# Design review: a minibinder for corrinoid adenosyltransferase MMAB

The target is corrinoid adenosyltransferase MMAB from Oomycota.

Target sequence: MKVYTKTGDKGTSQLFSGERRPKNDAVFKALGDTDELNAHVGLATEWARAASNAFLPPKLEQVQSRLFDVGACVATPLTSAPRSKKNRAGAFDDANVTVLERWIDEMDAELPPLTSFILPSGGGLASTQLHVARAVCRRAERRVVPLAAAGDVDAAVLRYLNRLSDFLFVAARYAALKEGKAETKWQNQNVKPAAATAHAGSGSESDGSDA

Starting minibinder: MSKELKELLKKIEKEVEKVKKYKLLGRKLEFLENQIKKYSNEEFDKKLSKYIKKELKDFEKSEYPITGLSNMLNNIEDMIIIILIEQYLDKILN

Predicted starting complex, target first:
């Protein structure tokens, strides 16, 4: 079943609820951005698979499935949808957020602390694609904010997209690690770093020579 | 680092501690604090402090602490980068 009809030449589209809105409505912007996000996650899945990463592809496929569920929620505004369609689109299960948090912890446990801002390239194709997905995910979240504030979208969707951007960042670093590739540091030409005492700034070396 | 900026960062540290079971936020904050120390100067601290005050005010409106803190830390990271780029442009244009 189509989420909305293609009467696009008139600048409006029909929501799953049956309501028609301008194509630039926040709902259609959120739908477009989640669809784009899902495509980037799909491409990242294929790059991870090509790199023989055993961890990421099954999780990224689950993310793709949840992003369809996000789209269904966005397409069914809770304040205007008929009751029967609200029941079919349903609430977004907050357990999906917990799943992302668990996967983040698993990957993060293998990652070294960051010592500098990093570029989105250098970590390989899966890593680079995951950084693209992360940026799009942040945009998709911004589109959902007003919908959630209006009570039209389950707030669990907003929490999911927020956590998903964290997941995609950590996954990008994890993919680079598993391919044996070094992440590329941003070389800011404005300020020369102090000697090694400021190198990580994180305290990873713990002695005073690097503080 | 200025006294005002240190006080603002301590407020953020307290909020992150309340949700410390989500360890990623703590690692993100530590990274940002270290970058702030690395690039700190009078102008940097003043611009960043003004921005963090705005972010803390927006965070007070957040119903979901982990989401609100994640947004705040991401926005602070973006602002650090913007300030550093702005300083670079001033250097090459002047």
């Amino acid at each position: 079943m189509k989420v909305y009809t293609k009467t696009g030449d008139k600048g409006t589209s029909q929501l799953f609820s049956g309501e028609r809105r301008p194509k630039n409505d926040a709902v259609f912007k959120a739908l477009g951005d989640t669809d784009e996000l899902n495509a980037h996650v799909g491409l990242a899945t294929e790059w991870a698979r090509a790199a023989s990463n055993a961890f990421l592809p099954p999780k990224l496929e689950q993310v793709q499935s949840r992003l369809f569920d996000v789209g269904a929620c966005v397409a069914t505004p809770l304040t205007s949808a008929p009751r029967s369609k609200k029941n079919r689109a349903g609430a977004f299960d907050d357990a999906n957020v917990t799943v992302l948090e668990r996967w983040i912890d698993e990957m993060d446990a293998e990652l070294p602390p960051l010592t500098s801002f990093i570029l989105p390239s250098g970590g390989g194709l899966a890593s680079t694609q995951l950084h693209v997905a992360r940026a799009v995910c942040r945009r998709a979240e911004r589109r959902v904010v007003p919908l959630a504030a209006a009570g039209d979208v389950d707030a669990a969707v907003l929490r999911y997209l927020n956590r998903l951007s964290d997941f995609l960042f950590v996954a990008a670093r994890y993919a680079a690690l598993k391919e044996g590739k070094a992440e590329t540091k941003w070389q800011n030409q404005n300020v020369k770093p102090a000697a090694a005492t400021a190198h990580a700034g994180s305290g990873s070396e713990s002695d005073g020579s690097d503080a | 680092m200025s006294k005002e900026l240190k006080e603002l960062l301590k407020k953020i540290e307290k909020e992150v501690e309340k949700v410390k079971k989500y360890k990623l936020l703590g690692r993100k904050l530590e990274f940002l604090e270290n970058q702030i120390k690395k690039y700190s100067n009078e102008e940097f601290d003043k611009k960043l402090s003004k921005y963090i005050k705005k972010e803390l005010k927006d965070f007070e409106k957040s119903e979901y602490p982990i989401t609100g803190l994640s947004n705040m830390l991401n926005n602070i990271e973006d602002m650090i980068i913007i300030i550093l780029i702005e300083q670079y442009l001033d250097k090459i244009l002047n």

All structures and binding outcomes here are computer predictions, not measurements.

## 1. p.Lys91Gln

Lys91, near the end of the binder's helix 4, only grazes target Gln189 and Asn190. Replacing it with glutamine is predicted to be harmless but brings no gain, so the starting design stays. Gln91 still brushes Asn190, and the charge at this peripheral position seems to matter little.

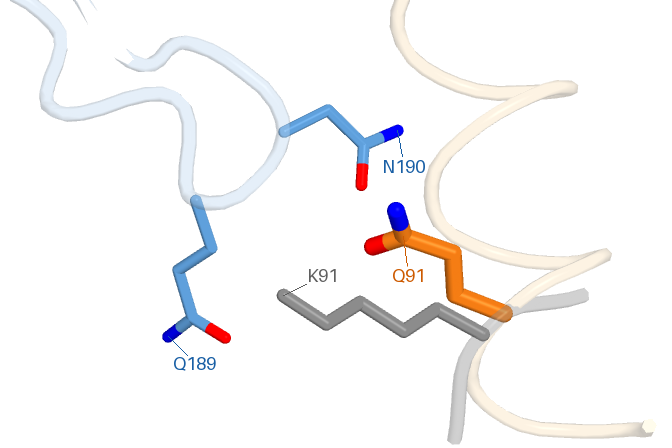
The p.Lys91Gln mutation beside target Gln189 and Asn190, with the old side chain in gray, the new one in orange and target residues in blue. These views use one predicted model apiece and draw its polar contacts as dashes; some don't hold up in repeat predictions, and the text doesn't count them.

## 2. p.Ser70Asn

Binder Ser70, in helix 4, hydrogen-bonds to target Asp166. With asparagine here, the modelled interface improves greatly, and this variant becomes the best design so far. Asn70 keeps the bond to Asp166 while also bonding to and packing against target Asn162. Its longer side chain can both donate and accept hydrogen bonds, which probably lets it bridge these residues, a turn apart on a target helix.

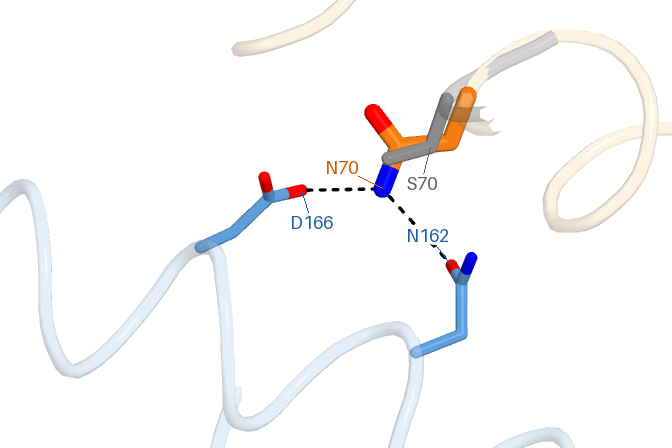
The p.Ser70Asn mutation with target Asn162 and Asp166.

## 3. p.Phe31Leu + p.Lys38Arg + p.Ile66Val + p.Asp78Tyr

In binder helix 2, Phe31 rests on the target loop at Leu114, Ser116 and Phe117, and Lys38 skims Ser116. In helix 4, Ile66 grazes target Arg163 and Asp78 forms a salt bridge with target Arg138. The combined predicted effect is negative, and the mutations are dropped.

Leu31 keeps the loop contacts and adds Thr115, Arg38 remains marginal, and Val66 packs on Arg163. Tyr78 lies against Arg138 without a charge to pair with it. Binder Leu32 and Asn74 also gain packing. Losing the salt bridge or the aromatic ring at position 31 could outweigh these additions, but the variant cannot separate the causes.

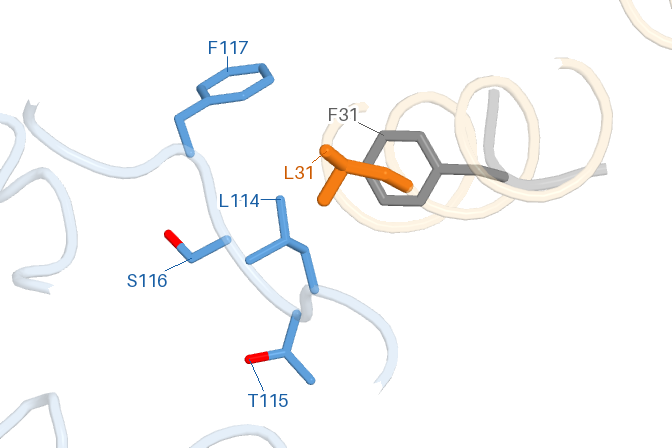
The p.Phe31Leu mutation with target Leu114, Thr115, Ser116 and Phe117.

## 4. p.Asn70Met

Binder Asn70 links target Asn162 and Asp166 through hydrogen bonds. Methionine in its place is predicted to be very harmful, so asparagine stays. Met70 merely packs on Asp166. The salt bridge from binder Lys28 to Asp166 also disappears, as does the packing of binder Tyr22 on target Ile104. A nonpolar side chain probably leaves the carboxylate partly covered and short of partners.

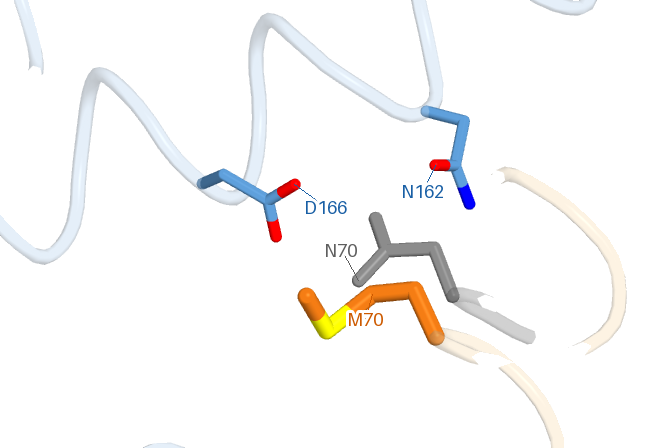
The p.Asn70Met mutation with target Asn162 and Asp166.

## 5. p.Tyr22Phe + p.Tyr64Phe

Both tyrosines sit in binder loops. Tyr22 packs on target Glu101, Ile104 and Arg163 and hydrogen-bonds to Asp166, while Tyr64 lies against target Ala155 and Arg159. Without their hydroxyls, the modelled interface deteriorates, and both tyrosines are retained. Phe22 preserves the packing but cannot bond to Asp166, and Phe64 touches only Arg159. The missing hydrogen bond is a plausible cause, though neither mutation is tested alone.

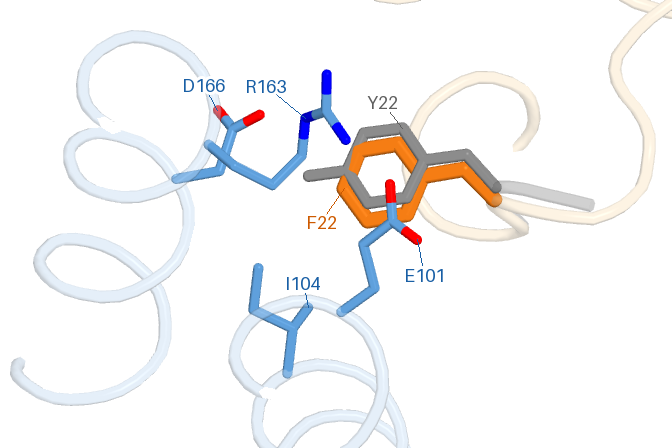
The p.Tyr22Phe mutation with target Glu101, Ile104, Arg163 and Asp166.

## 6. p.Leu24Phe + p.Leu84Asn

Leu24, in binder helix 2, packs on target Ile104, Asp166 and Val170. Leu84, in helix 4, contacts target Trp186 and bonds through its backbone to Asn190. The predicted effect is positive, making this the best design so far.

Phe24 keeps the leucine's contacts and extends to target Asp108. Asn84 stays on Trp186 and exchanges the backbone bond for a hydrogen bond and packing with Asn188. Binder Phe31 now reaches target Thr115, and binder Gln87 bonds to Asn190. The ring may fill a largely hydrophobic patch better, and the amide may suit the polar target loop, but either could account for the gain.

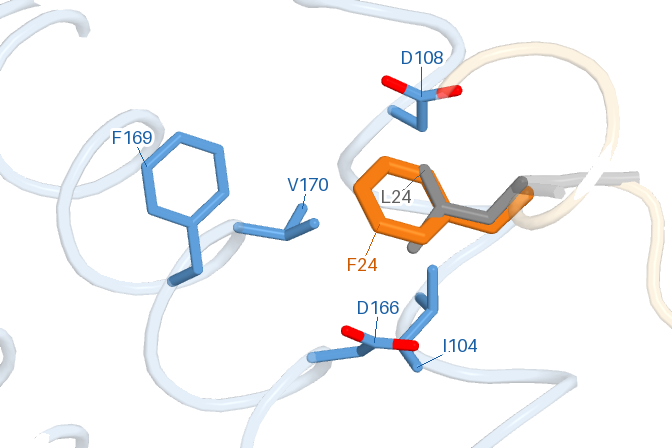
The p.Leu24Phe mutation with target Ile104, Asp108, Asp166, Phe169 and Val170.

## 7. p.Phe24Trp + p.Phe31Trp + p.Ile66Met + p.Asn70Asp

Binder Phe24 covers the target patch around Ile104 and Val170, and Phe31 lies along the loop from Leu114 to Phe117. Ile66 packs on target Arg163, and Asn70 bonds to target Asn162 and Asp166. Together the mutations are predicted to be very harmful, and none is kept.

The binder has no reliable modelled position, so its new contacts are unknown. The tryptophans may be too bulky, and Asp70 would bring a negative charge next to Asp166, but both explanations are conjecture.

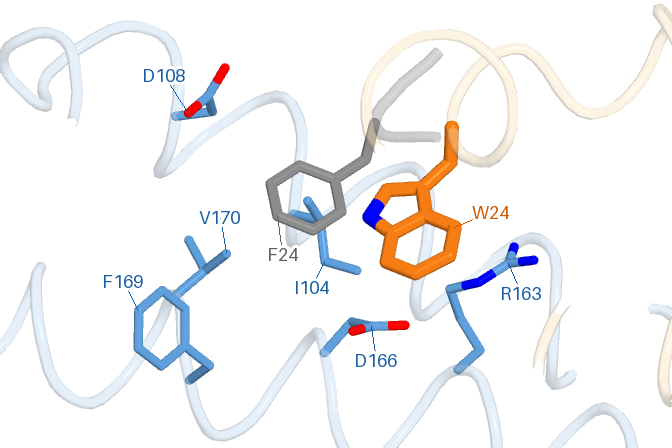
The p.Phe24Trp mutation with target Ile104, Asp108, Arg163, Asp166, Phe169 and Val170.

## 8. p.Asn71Asp

Asn71, in binder helix 4, hydrogen-bonds to target Glu141 and Asn162. The predicted effect of aspartate is neutral, and the best design so far is unchanged. Asp71 keeps the bond to Asn162 but loses the one to Glu141, whose negative charge now lies near its own. That this costs so little suggests the Glu141 bond is dispensable.

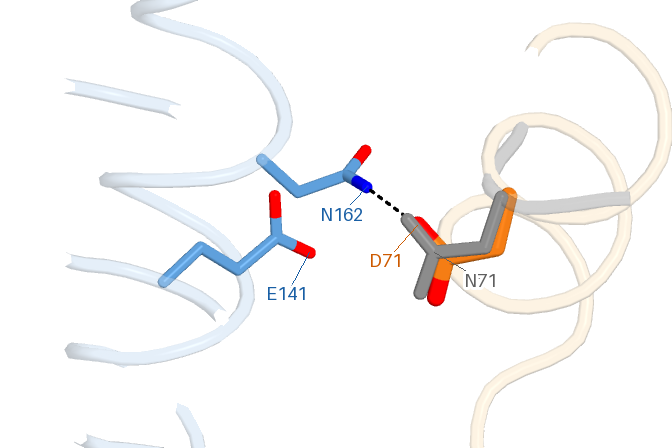
The p.Asn71Asp mutation with target Glu141 and Asn162.

## 9. p.Gln35Met + p.Lys38Ala

In binder helix 2, Gln35 hydrogen-bonds to the backbone of target Thr115 and packs on Phe117, while Lys38 lightly touches Thr115 and Ser116. The modelled interface deteriorates sharply, and the pair is discarded.

Met35 packs along target Thr115 to Phe117 without the hydrogen bond, and Ala38 makes no lasting contact. Binder Phe31 loses Thr115 and Gln87 loses Asn190, although Tyr39 gains packing on Phe117 and Asn84 a backbone bond to Asn190. Since Lys38 contributes little contact, the Gln35 bond is the likelier loss, though it is not isolated.

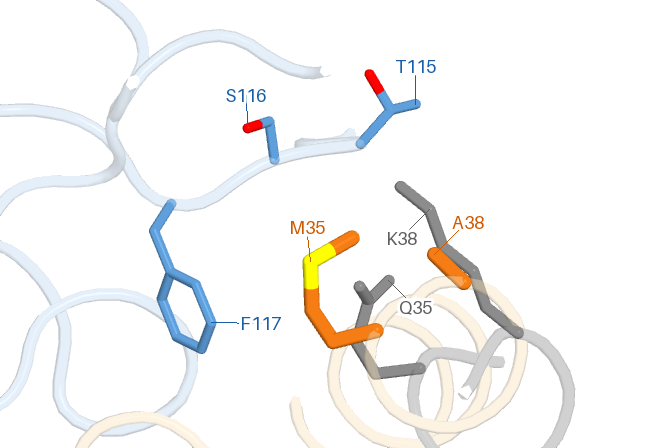
The p.Gln35Met + p.Lys38Ala mutations with target Thr115, Ser116 and Phe117.

## 10. p.Gln87Asn

Gln87, late in binder helix 4, hydrogen-bonds to target Asn190. Shortening it by one carbon has a strongly negative predicted effect, so glutamine stays. Asn87 makes no steady contact, and the binder shifts: its Tyr22, Phe24 and Phe31 lose their packing on target Ile104, Asp108 and Thr115, respectively. The shorter amide probably cannot reach Asn190, and losing that tether with nothing to replace it may unsettle the pose.

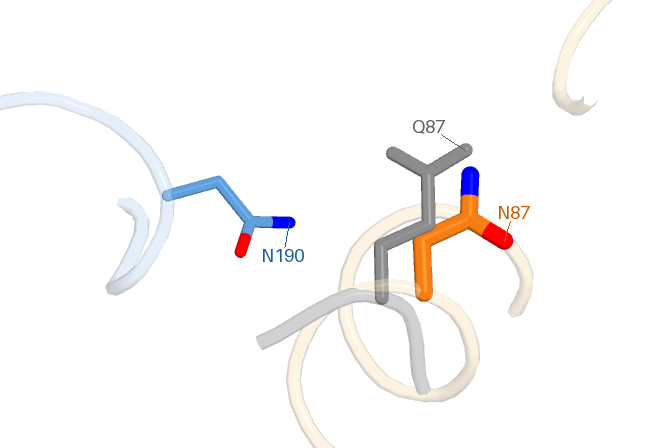
The p.Gln87Asn mutation with target Asn190.

## 11. p.Tyr22Glu

Binder Tyr22 packs from its loop onto target Glu101, Ile104, Arg163 and Asp166, and hydrogen-bonds to the last. Glutamate is predicted to be very harmful and is not adopted. Glu22 gives up those contacts and puts a negative charge near Glu101. Binder Phe24 also slips off target Ile104, Asp108 and Val170 toward Arg163, and new bonds from binder Asn84 and Tyr88 do not compensate. Charge repulsion and loss of the ring and its hydroxyl probably all contribute.

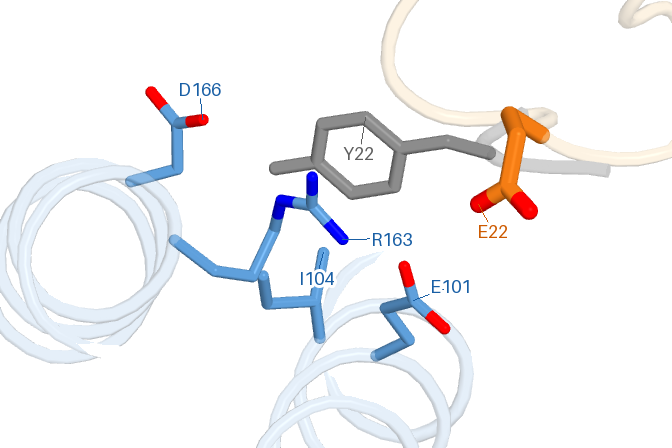
The p.Tyr22Glu mutation with target Glu101, Ile104, Arg163 and Asp166.

## 12. p.Gln87Glu

This mutation puts a charge on binder Gln87, the partner of target Asn190, without changing its length. It is predicted to be harmless, with no advantage over the best design so far, which stands. Glu87 still bonds to Asn190. Set beside variant 10, this suggests that reach matters more than charge for this contact.

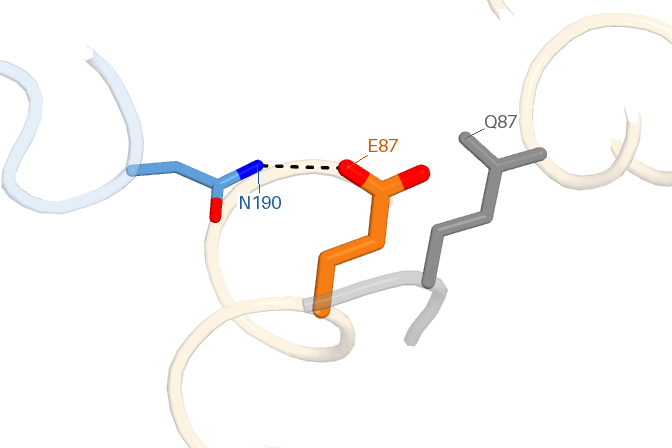
The p.Gln87Glu mutation with target Asn190.

## 13. p.Phe24Lys + p.Phe31Val + p.Tyr64Arg + p.Ile80Met

Binder Phe24 sits on the target's Ile104 and Val170 patch, Phe31 on the Leu114 to Phe117 loop, Tyr64 on Ala155, and Ile80, in helix 4, on Phe117. The predicted effect is strongly negative, and all four mutations are dropped. The binder cannot be placed with confidence, so no new contacts can be assigned. Putting a charge on the hydrophobic patch and shrinking position 31 are both plausible causes.

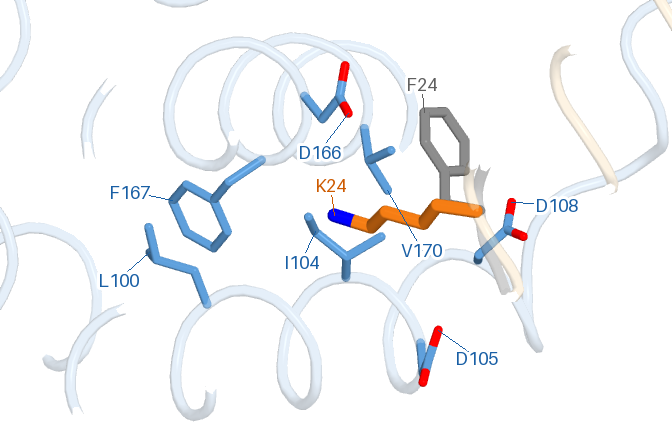
The p.Phe24Lys mutation, with the variant laid onto the earlier design's pose, among target residues including Ile104, Asp108, Asp166 and Val170.

## 14. p.Phe31Leu

Binder Phe31, which spans target Leu114, Thr115, Ser116 and Phe117, is now changed on its own. The modelled interface deteriorates severely, so phenylalanine is retained. No dependable pose emerges, which suggests the broad ring helps seat the binder on this loop. Leu31 does contact the loop in variant 3, also a predicted setback, so the size of the damage appears to depend on the surrounding sequence.

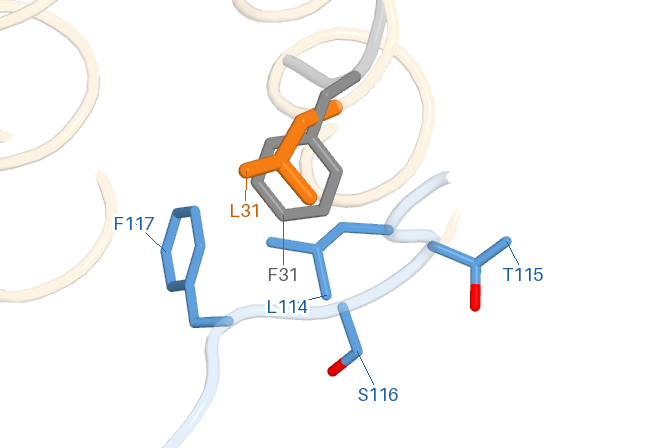
The p.Phe31Leu mutation with target Leu114, Thr115, Ser116 and Phe117.

## 15. p.Asn71Ser + p.Ile82Glu + p.Gln87Glu + p.Tyr88Asp

All four positions lie in binder helix 4. Asn71 bonds to target Glu141 and Asn162, Ile82 has no steady target contact, Gln87 bonds to target Asn190, and Tyr88 packs on Gln189 and Asn190. The set is predicted to be helpful and becomes the best design so far.

Ser71 keeps only the Asn162 bond. Neither Glu82 nor Glu87 holds a target contact, and Asp88 takes over the bond to Asn190. Farther away, the backbones of binder Lys23 and Phe24 bond to target Asp105, and binder Arg27 bonds to the backbone of target Leu111. Binder Ile81 and Asn84 lose packing on target Trp186 and Asn188, respectively. The gain may come from closer seating of helix 2 while Asn190 stays engaged, but no single mutation can be credited.

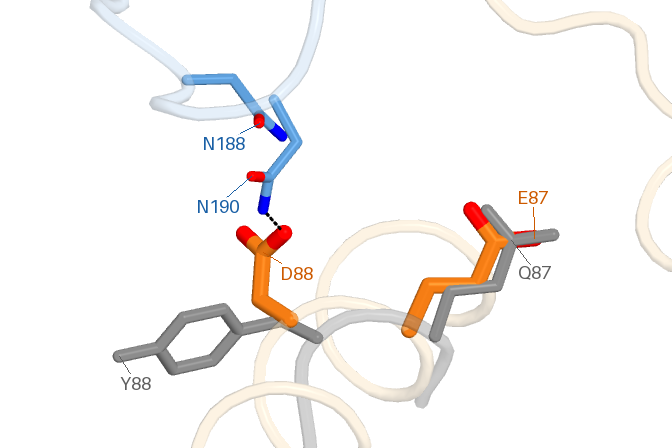
The p.Gln87Glu + p.Tyr88Asp mutations, with the old binder laid onto the new pose, beside target Asn188 and Asn190.

## 16. p.Asp88Glu

Binder Asp88 hydrogen-bonds to target Asn190. Lengthening it to glutamate leaves the modelled interface about as good as before, and aspartate stays. Glu88 instead packs on target Gln189 and bonds to its backbone, so this loop seems to offer interchangeable attachment points.

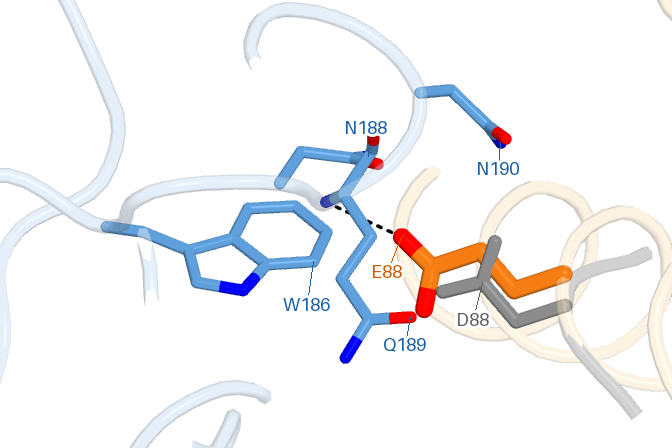
The p.Asp88Glu mutation with target Trp186, Asn188, Gln189 and Asn190.

## The resulting design and what the predictions favor

The overall best is variant 15, which carries p.Leu24Phe + p.Ser70Asn + p.Asn71Ser + p.Ile82Glu + p.Leu84Asn + p.Gln87Glu + p.Tyr88Asp. Its interface is modelled with confidence and is predicted to be far better than that of the starting design.

Final sequence: MSKELKELLKKIEKEVEKVKKYKFLGRKLEFLENQIKKYSNEEFDKKLSKYIKKELKDFEKSEYPITGLNSMLNNIEDMIIEINIEEDLDKILN

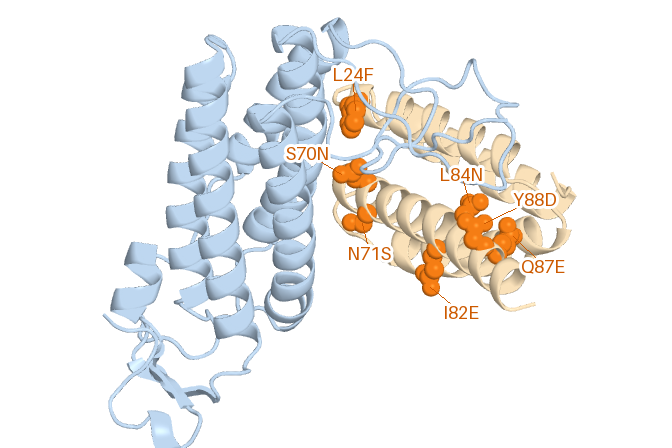
The whole final complex, with the target in pale blue, the binder in pale orange and side chains that differ from the start as orange spheres.

Around target Asn162 and Asp166, the predictions favor hydrogen-bonding partners. Asparagine at binder position 70 gives the clearest single gain, with binder Tyr22 and Lys28 also engaging Asp166. Position 71 tolerates several small polar residues that bond to Asn162.

The predictions also favor phenylalanine at binder position 31, against target Leu114 to Phe117, supported by the backbone-binding amide of Gln35 and by Ile80 and Ile81 on Phe117. Phenylalanine at binder position 24 appears to suit target Ile104 and Val170. Salt bridges from binder Arg27, Glu77 and Asp78 to target Asp108, Arg134 and Arg138, respectively, complete the main interface, though none is tested alone. Near the end of helix 4, a polar side chain at position 87 or 88 should reach target Gln189 or Asn190.

The changes to avoid, by these predictions, are methionine at binder position 70, an acid at 22, a smaller side chain at 31, and shortening 87 while it holds Asn190. Tryptophan at 24 or 31, lysine at 24, and removing the polar groups at 22, 35 or 78 also look risky, on weaker evidence from combined mutations.